A minibinder against an Acinetobacter aldehyde-activating protein

The target is an aldehyde-activating protein from Acinetobacter, possibly a single domain of it, and the binder is a helical protein of 92 residues.

Target sequence: MQQAKYHGSCLCGAVQYELLDDFNDIIQCHCQKCRKATGTAFATNAPVHKDIFKLVQGAAQLKAFASSPDAKRYFCGECGSPVYSVKDTAPEIYRIRIGLINEDIPHHIAKHAFVGSKANWDQILDDVPQFDAFPT

Starting binder: GLTEDQQERFAKLIKKMKEAANELGLPYLEKFIKAFEKAVEAAKKGDKKAIKKKLKKAQEKYNEFLKEEKGFKDEDLLMDIYTNMQLIKFMQ

Modelled complex:
Amino acid sequence: MQQAKYHGSCLCGAVQYELLDDFNDIIQCHCQKCRKATGTAFATNAPVHKDIFKLVQGAAQLKAFASSPDAKRYFCGECGSPVYSVKDTAPEIYRIRIGLINEDIPHHIAKHAFVGSKANWDQILDDVPQFDAFPT
Amino acid sequence: GLTEDQQERFAKLIKKMKEAANELGLPYLEKFIKAFEKAVEAAKKGDKKAIKKKLKKAQEKYNEFLKEEKGFKDEDLLMDIYTNMQLIKFMQ
Repeated sequence: MQQAKYHGSCLCGAVQYELLDDFNDIIQCHCQKCRKATGTAFATNAPVHKDIFKLVQGAAQLKAFASSPDAKRYFCGECGSPVYSVKDTAPEIYRIRIGLINEDIPHHIAKHAFVGSKANWDQILDDVPQFDAFPT
Repeated sequence: GLTEDQQERFAKLIKKMKEAANELGLPYLEKFIKAFEKAVEAAKKGDKKAIKKKLKKAQEKYNEFLKEEKGFKDEDLLMDIYTNMQLIKFMQ
């Protein structure tokens, strides 16, 4: 049996998952949808294949919001914690919100995405590559 | 190889990208599309060495497109491209 590498939980603990393998390509996404979905200046996401993502608790509490016709954002319906998002064109790929992971992560952010929509009240102070995105 | 559903989804994405590139006159997106098609063909064949090589080339063209055609505004299409590149990456 494959051992979990990481454990994630929502704020209230109702939704819990395991990651069965490592991940990388951590992205801070500054698009307006990510800002509204988190209530912060950006969302911090990483792509994982759904086969390494194991929901171990809280299926009843995990709710979906269709943020566009082909995208869903999953969150805990009890506490609001965002968990992951999925695009219909690649449903095998979950973009997980890595802030829910309990363990230290031995990786760093790789890029800032959609900085053309960045919050004006926030500053990017690192030298990580930035990519412009078009406003929606 | 690719499942039939995966092939259909890649074909739909390629069509969307071609339509955008044609409507807006985006030569760097066109160069990316060609590289992406080669990566999808390698994935269809299940040739892991070719997938790695073609995906690296597609990633280079994608980054060039983002740098050169910053006026492109379709966030949903950009996320579709990114997530499908990650799908191919997991196949290598």

The site combines strand residues of the target, including Ile27, Pro47, Lys87, Ile93 and Arg95, with loops bearing Asp25, Thr89 to Glu92, Phe114 and the C-terminal tail. The starting binder meets it mainly through helix 4, with helix 1 reaching Thr89 to Glu92. All structures and binding effects here come from computational assessment of predicted complexes, not from measurement. Each mutant is made from, and compared with, the current lead, initially the starting binder.

1. Asp76→Ser/Thr83→Asp leaves predicted binding essentially unchanged. Asp83 forms a salt bridge with target Arg95, which threonine only grazes. Ser76 gives up salt bridges to target Lys33 and Lys87 but also removes a negative charge near target Asp70. These effects may cancel, and the starting binder remains the lead.

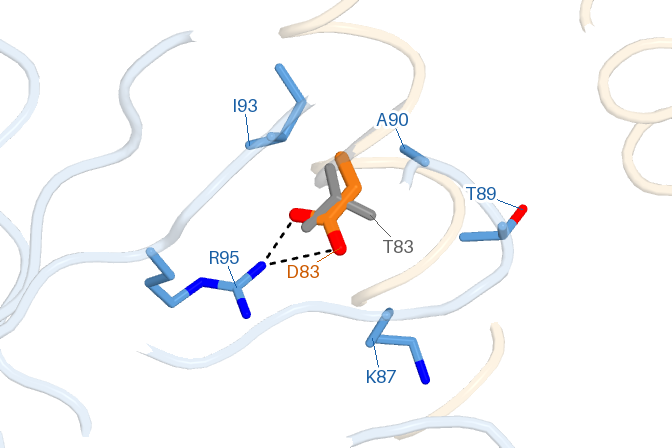
Thr83→Asp near target Lys87, Ile93 and Arg95, with the old side chain gray, the new one orange and target residues blue. Here and below, any dashes link polar atoms that lie close in one sampled model; the discussion ignores those that don't recur across predictions.

2. Phe72→Leu/Thr83→Asp gives a predicted loss. The bridge to target Arg95 forms again, while binder Asn84 loses its hydrogen bond to target Thr89. Comparison with mutant 1 casts suspicion on Leu72, but both old and new side chains only skim the target's tail, and Ser76 may have offset a cost of Asp83.

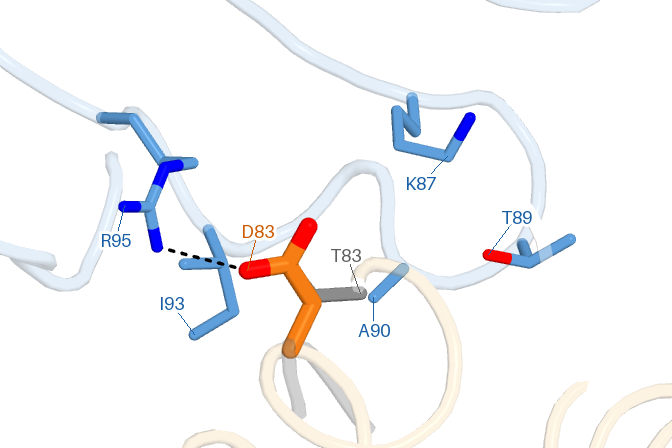
Thr83→Asp beside target Thr89, Ala90 and Arg95.

3. With Leu87→Met/Phe90→Leu, predicted binding is greatly reduced. Met87 keeps leucine's contacts with target Glu92 and Ile93. Phe90 spans target Val48, His49 and Ile93, whereas the shorter Leu90 holds only His49. Poorer coverage of this patch is a plausible cause, although Met87 may contribute.

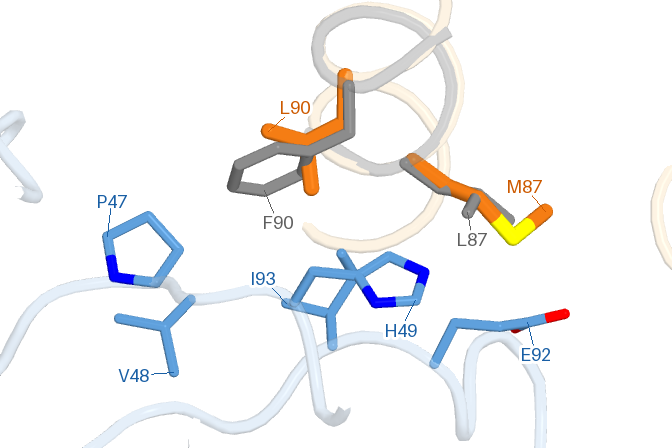
Leu87→Met and Phe90→Leu with target Val48, His49, Glu92 and Ile93.

4. For Lys73→Arg/Phe90→Leu, the predicted effect is negative. Leu90 reaches target His49 and Ile93 but again misses Val48. Arg73 loses lysine's packing against target Phe134 and merely brushes Gly116. Two losses sharing Leu90 suggest that it is too short, though neither isolates it.

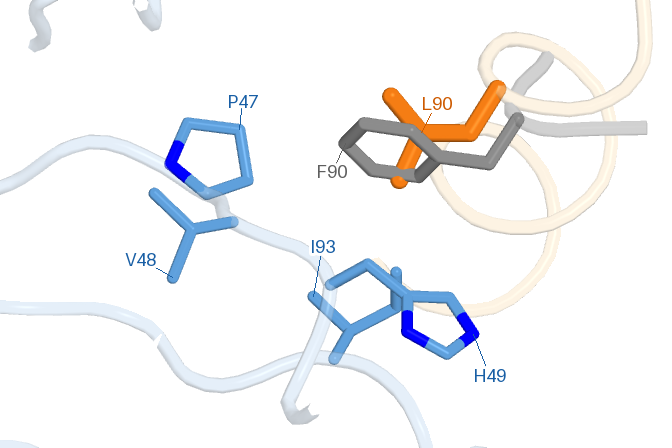
Phe90→Leu facing target Pro47, Val48, His49 and Ile93.

5. Gln59→Glu/Gln86→Met improves predicted binding. Position 86 trades a hydrogen bond to target Asp25 for packing against Ile93 while keeping Pro47, and binder Phe90 now reaches Pro47 too. A flexible nonpolar chain seems to suit these nonpolar neighbors. Glu59 scarcely meets target Thr136, so Met86 is the likelier source of the gain. Both swaps enter the current lead.

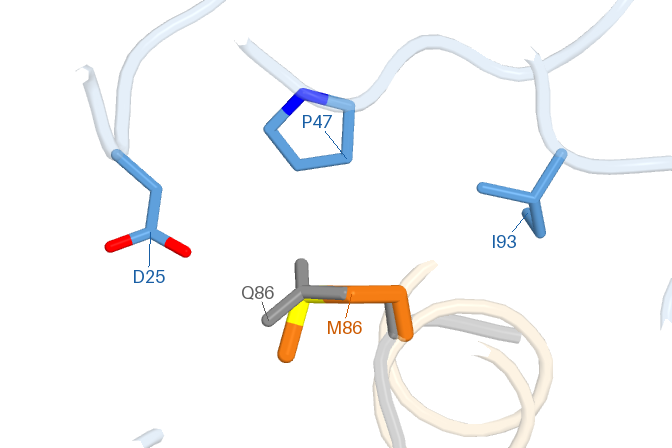
Gln86→Met among target Asp25, Pro47 and Ile93.

6. Asn63→Tyr/Met79→His brings a predicted loss. Tyr63 packs against target Phe131, Pro135 and Thr136 and hydrogen-bonds to the Thr136 backbone, but binder Tyr62 and Leu66 lose their hold on Pro135. His79 keeps target Phe134 and gains Lys87, yet lacks methionine's contacts with Arg95 and Phe114. The new contacts may simply displace more useful ones.

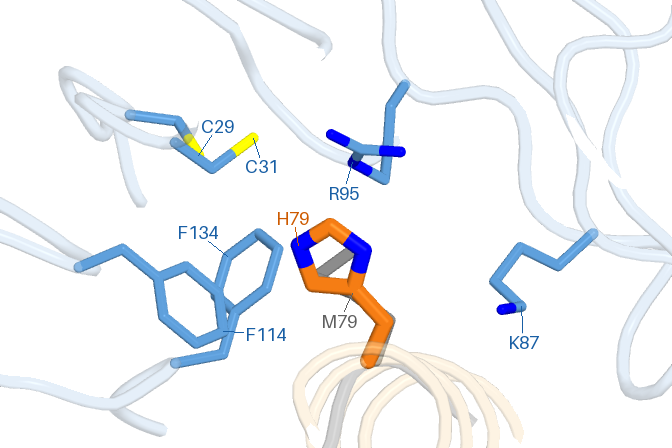
Met79→His with target Lys87, Arg95, Phe114 and Phe134.

7. Thr3→Ser/Leu78→Tyr yields a predicted gain. Residue 3 has no lasting contact with the target in either form. Tyr78 lies against the same target residues as leucine, Phe114 and Ala133, so no new partner explains the result; its ring may cover them better. The current lead takes both swaps.

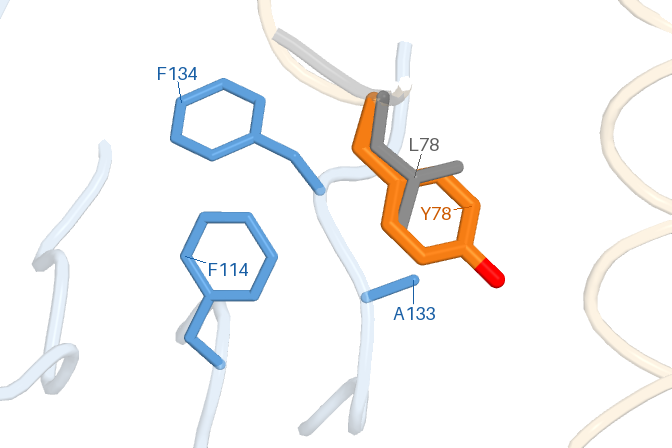
Leu78→Tyr beside target Phe114, Ala133 and Phe134.

8. After Met85→Gln/Phe90→Met, predicted binding is about the same. Gln85 still rests on target Thr136, and Met90 keeps phenylalanine's contacts with target Pro47, Val48, His49 and Ile93, although binder Met86 slips off Ile93. Set beside the leucine mutants, this suggests that reach matters more than aromaticity at position 90. Neither swap is retained.

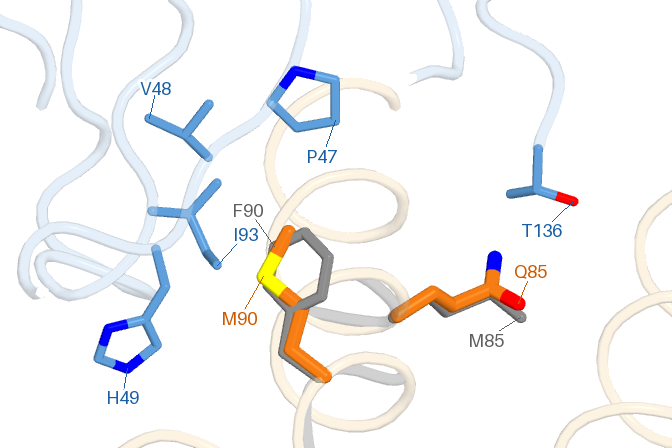
Met85→Gln and Phe90→Met with target Pro47, Val48, His49, Ile93 and Thr136.

9. Leu66→Arg/Asp80→Tyr causes a large predicted loss. The mutant cannot be placed reliably on the target, so its contacts cannot be interpreted. In the current lead, Leu66 packs against target Pro135, while Asp80 pairs with target Lys87 and hydrogen-bonds to Thr89. Charge at the first position or bulk at the second could be responsible.

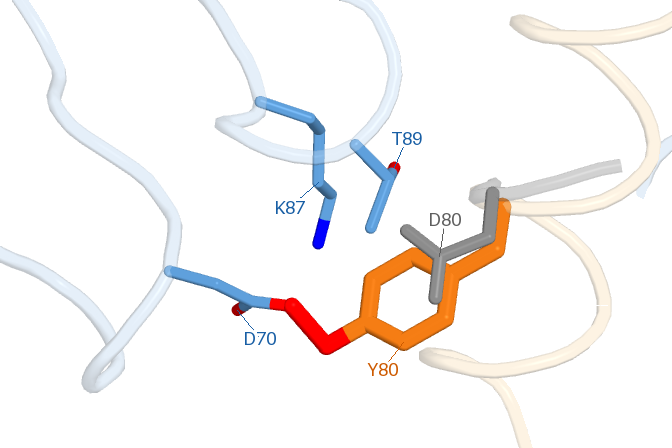
Asp80→Tyr near target Asp70, Lys87 and Thr89.

10. The predicted effect of Tyr82→Phe/Thr83→Leu is positive. Leu83 packs against target Ile93 and the side chains of Lys87 and Arg95, which threonine hardly reaches. Lysine and arginine have hydrocarbon stems that can support such nonpolar packing. Phe82 keeps target Ile27, Pro47, Phe134 and Thr136 but loses the hydrogen bond to Asp25, which now forms a salt bridge with binder Lys89. Either change may help, and both join the current lead.

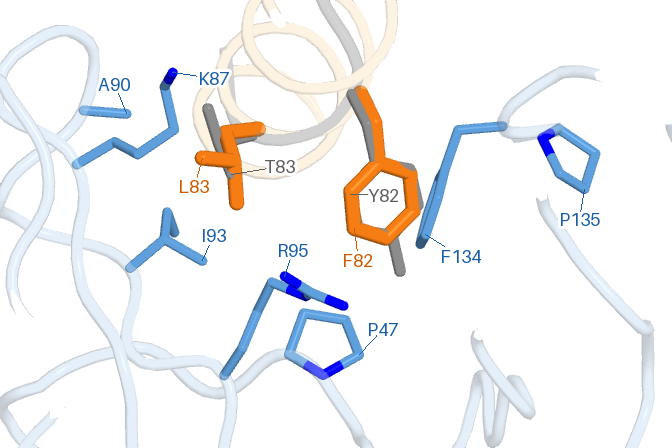
Tyr82→Phe and Thr83→Leu with target Pro47, Lys87, Ile93, Arg95 and Phe134.

11. Tyr78→Trp/Leu83→Glu sharply reduces predicted binding. Trp78 retains target Phe114 and Ala133, leaving any cost of its size unclear. Glu83 bridges to target Arg95 but abandons the packing on Ile93. Together with the Asp83 mutants, this suggests that an ion pair here is worth less than nonpolar filling, perhaps because the carboxylate must shed water.

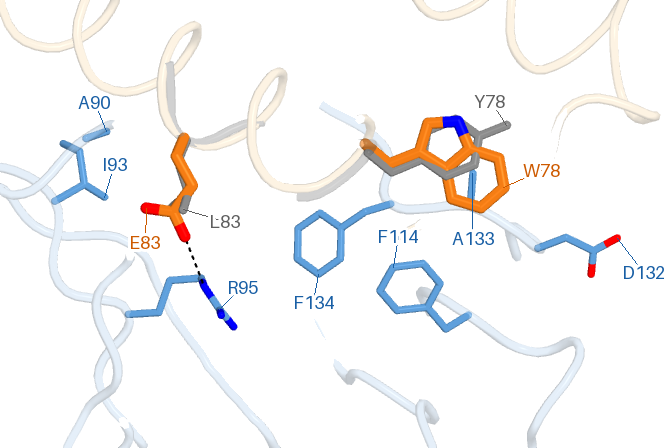
Tyr78→Trp and Leu83→Glu with target Ile93, Arg95, Phe114 and Ala133.

12. A large predicted loss follows Asp80→Phe/Leu87→Arg. Phe80 still touches target Thr89 but cannot form a salt bridge to target Lys87. Arg87 leaves target Ile93, hydrogen-bonds to the Thr89 backbone and pairs with Glu92, while binder Gln6 and Arg9 lose their bonds to that glutamate. The new arginine appears to compete for a partner that is already engaged.

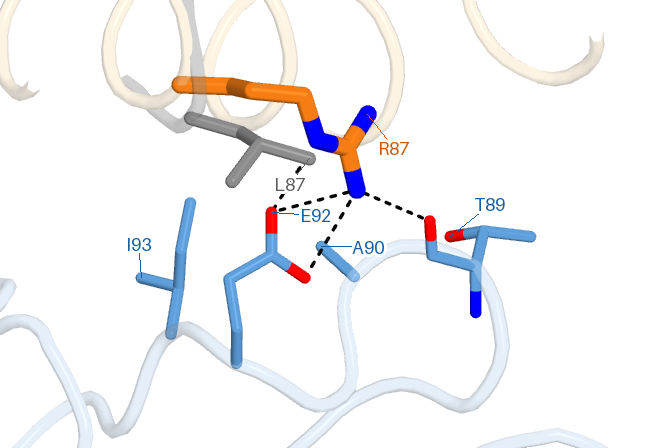
Leu87→Arg beside target Thr89, Ala90, Glu92 and Ile93.

13. With Tyr78→Asp/Asn84→Asp, the predicted effect is strongly negative. Asp78 loses the packing on target Phe114 and only grazes Ala133 and Phe134, a nonpolar surface with little to offer a short, charged side chain. Asp84 drops the hydrogen bond to target Thr89, possibly because it lacks asparagine's donor group. Binder Gln6 and Tyr62 also lose hydrogen bonds, so the disturbance is widespread.

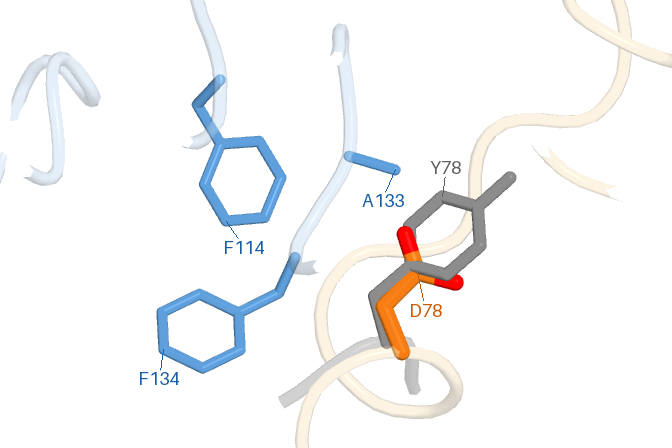
Tyr78→Asp facing target Phe114, Ala133 and Phe134.

14. Predicted binding falls steeply with Arg9→Val/Met86→Val. Arg9 hydrogen-bonds to the backbone of target Thr89, packs on Thr89 and Pro91, and pairs with Glu92; valine keeps only the Thr89 packing. Val86 touches target Pro47 and Ile93, though binder Phe90 loses Pro47. The missing arginine is the more evident cause, but a β-branched residue may also strain helix 4.

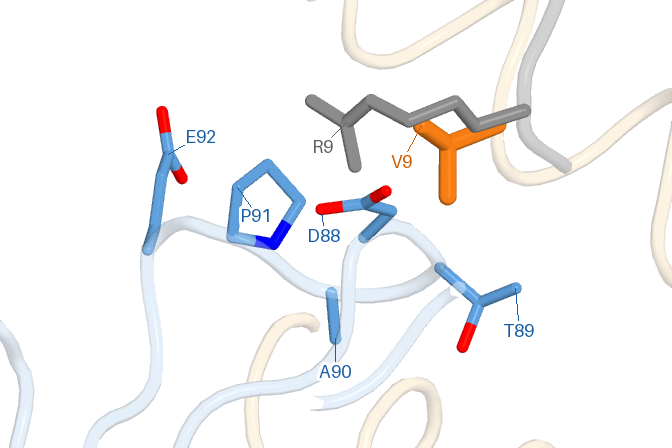
Arg9→Val along the target loop from Asp88 to Glu92.

15. Arg9→Ala/Tyr62→Phe produces a large predicted loss. Ala9 has only a glancing contact with target Thr89. Lacking the hydroxyl, Phe62 loses the hydrogen bond to the target Phe134 backbone, and it keeps Thr136 but not Pro135. This mutant and the preceding one both point to Arg9 as an anchor, although each carries a second swap.

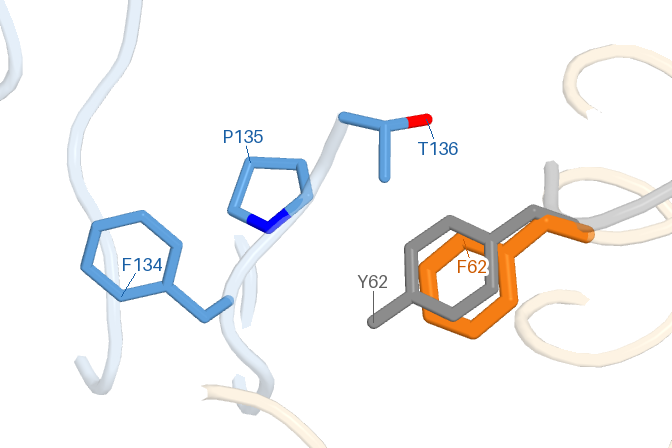
Tyr62→Phe beside target Phe134, Pro135 and Thr136.

16. For Phe82→Trp/Lys89→Tyr, predicted binding is much reduced. Trp82 keeps phenylalanine's partners and adds target Arg95, while binder Phe90 loses target Pro47. Tyr89 gives up the salt bridge to target Asp25 and finds no stable replacement. Crowding by the larger ring, the lost charge pair, or both could account for the result.

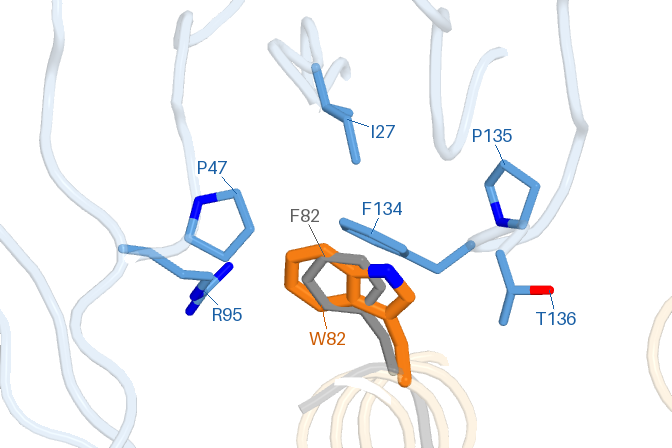
Phe82→Trp among target Ile27, Pro47, Arg95, Phe134 and Thr136.

17. Tyr62→Asn/Met79→Phe has a negative predicted effect. Phe79 keeps target Lys87, Arg95 and Phe134 and adds Phe114, so its contacts show no obvious defect. Asn62 hydrogen-bonds to target Thr136 but loses the Phe134 backbone bond and the packing on Pro135 and Thr136. A looser grip on the tail is the simpler reading, though a rigid ring may also fit position 79 poorly.

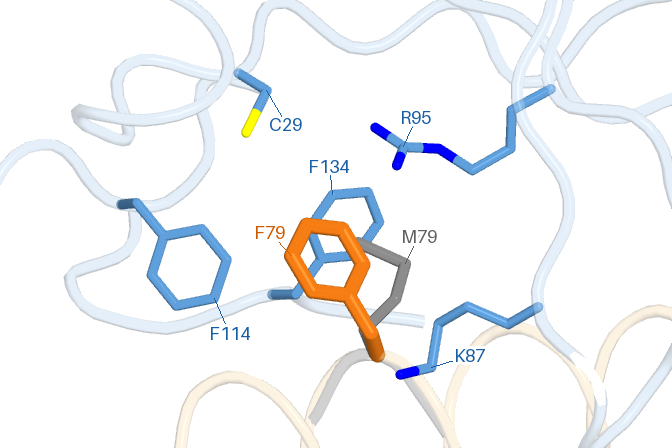
Met79→Phe with target Lys87, Arg95, Phe114 and Phe134.

The best design is mutant 10, which carries Thr3→Ser/Gln59→Glu/Leu78→Tyr/Tyr82→Phe/Thr83→Leu/Gln86→Met. Its predicted binding is greatly improved over the start, and its interface is modelled with confidence.

Final binder: GLSEDQQERFAKLIKKMKEAANELGLPYLEKFIKAFEKAVEAAKKGDKKAIKKKLKKAEEKYNEFLKEEKGFKDEDLYMDIFLNMMLIKFMQ

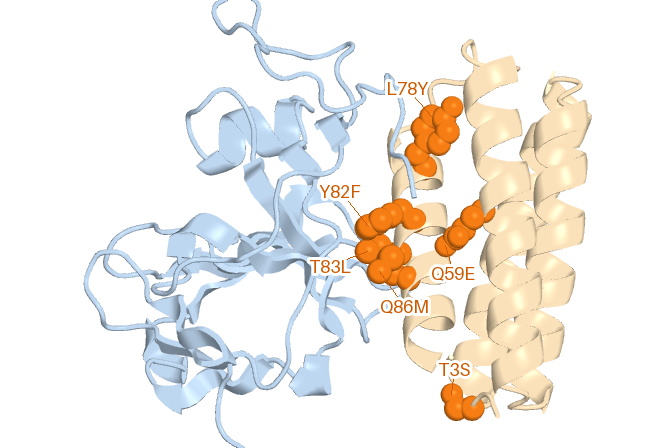
The final complex, with the target pale blue, the binder pale orange and side chains that differ from the start as orange spheres.

Because the swaps come in pairs, preferences at single positions remain inferences. The predictions favor a largely nonpolar face on binder helix 4: tyrosine at 78 over target Phe114 and Ala133, methionine at 79 against Arg95 and Phe134, phenylalanine at 82 between Ile27, Pro47 and the tail, and leucine at 83 against Lys87, Ile93 and Arg95. The face continues with methionine at 86 on target Pro47, leucine at 87 on Ile93, and a long nonpolar residue at 90, phenylalanine or perhaps methionine, spanning Pro47 to His49 and Ile93.

Around this face, they favor keeping specific polar partners: binder Gln6 and Arg9 for target Glu92, binder Tyr62 for the target Phe134 backbone, binder Asp80 for target Lys87, binder Asn84 for target Thr89, and binder Lys89 for target Asp25. They weigh against acids at binder positions 78 and 83, new positive charges at 66 and 87, rings at 79 and 80, tryptophan at 78 and 82, small residues at 9 and leucine at 90. On this target, a new salt bridge or a larger ring tends not to bring a predicted gain when it displaces existing packing.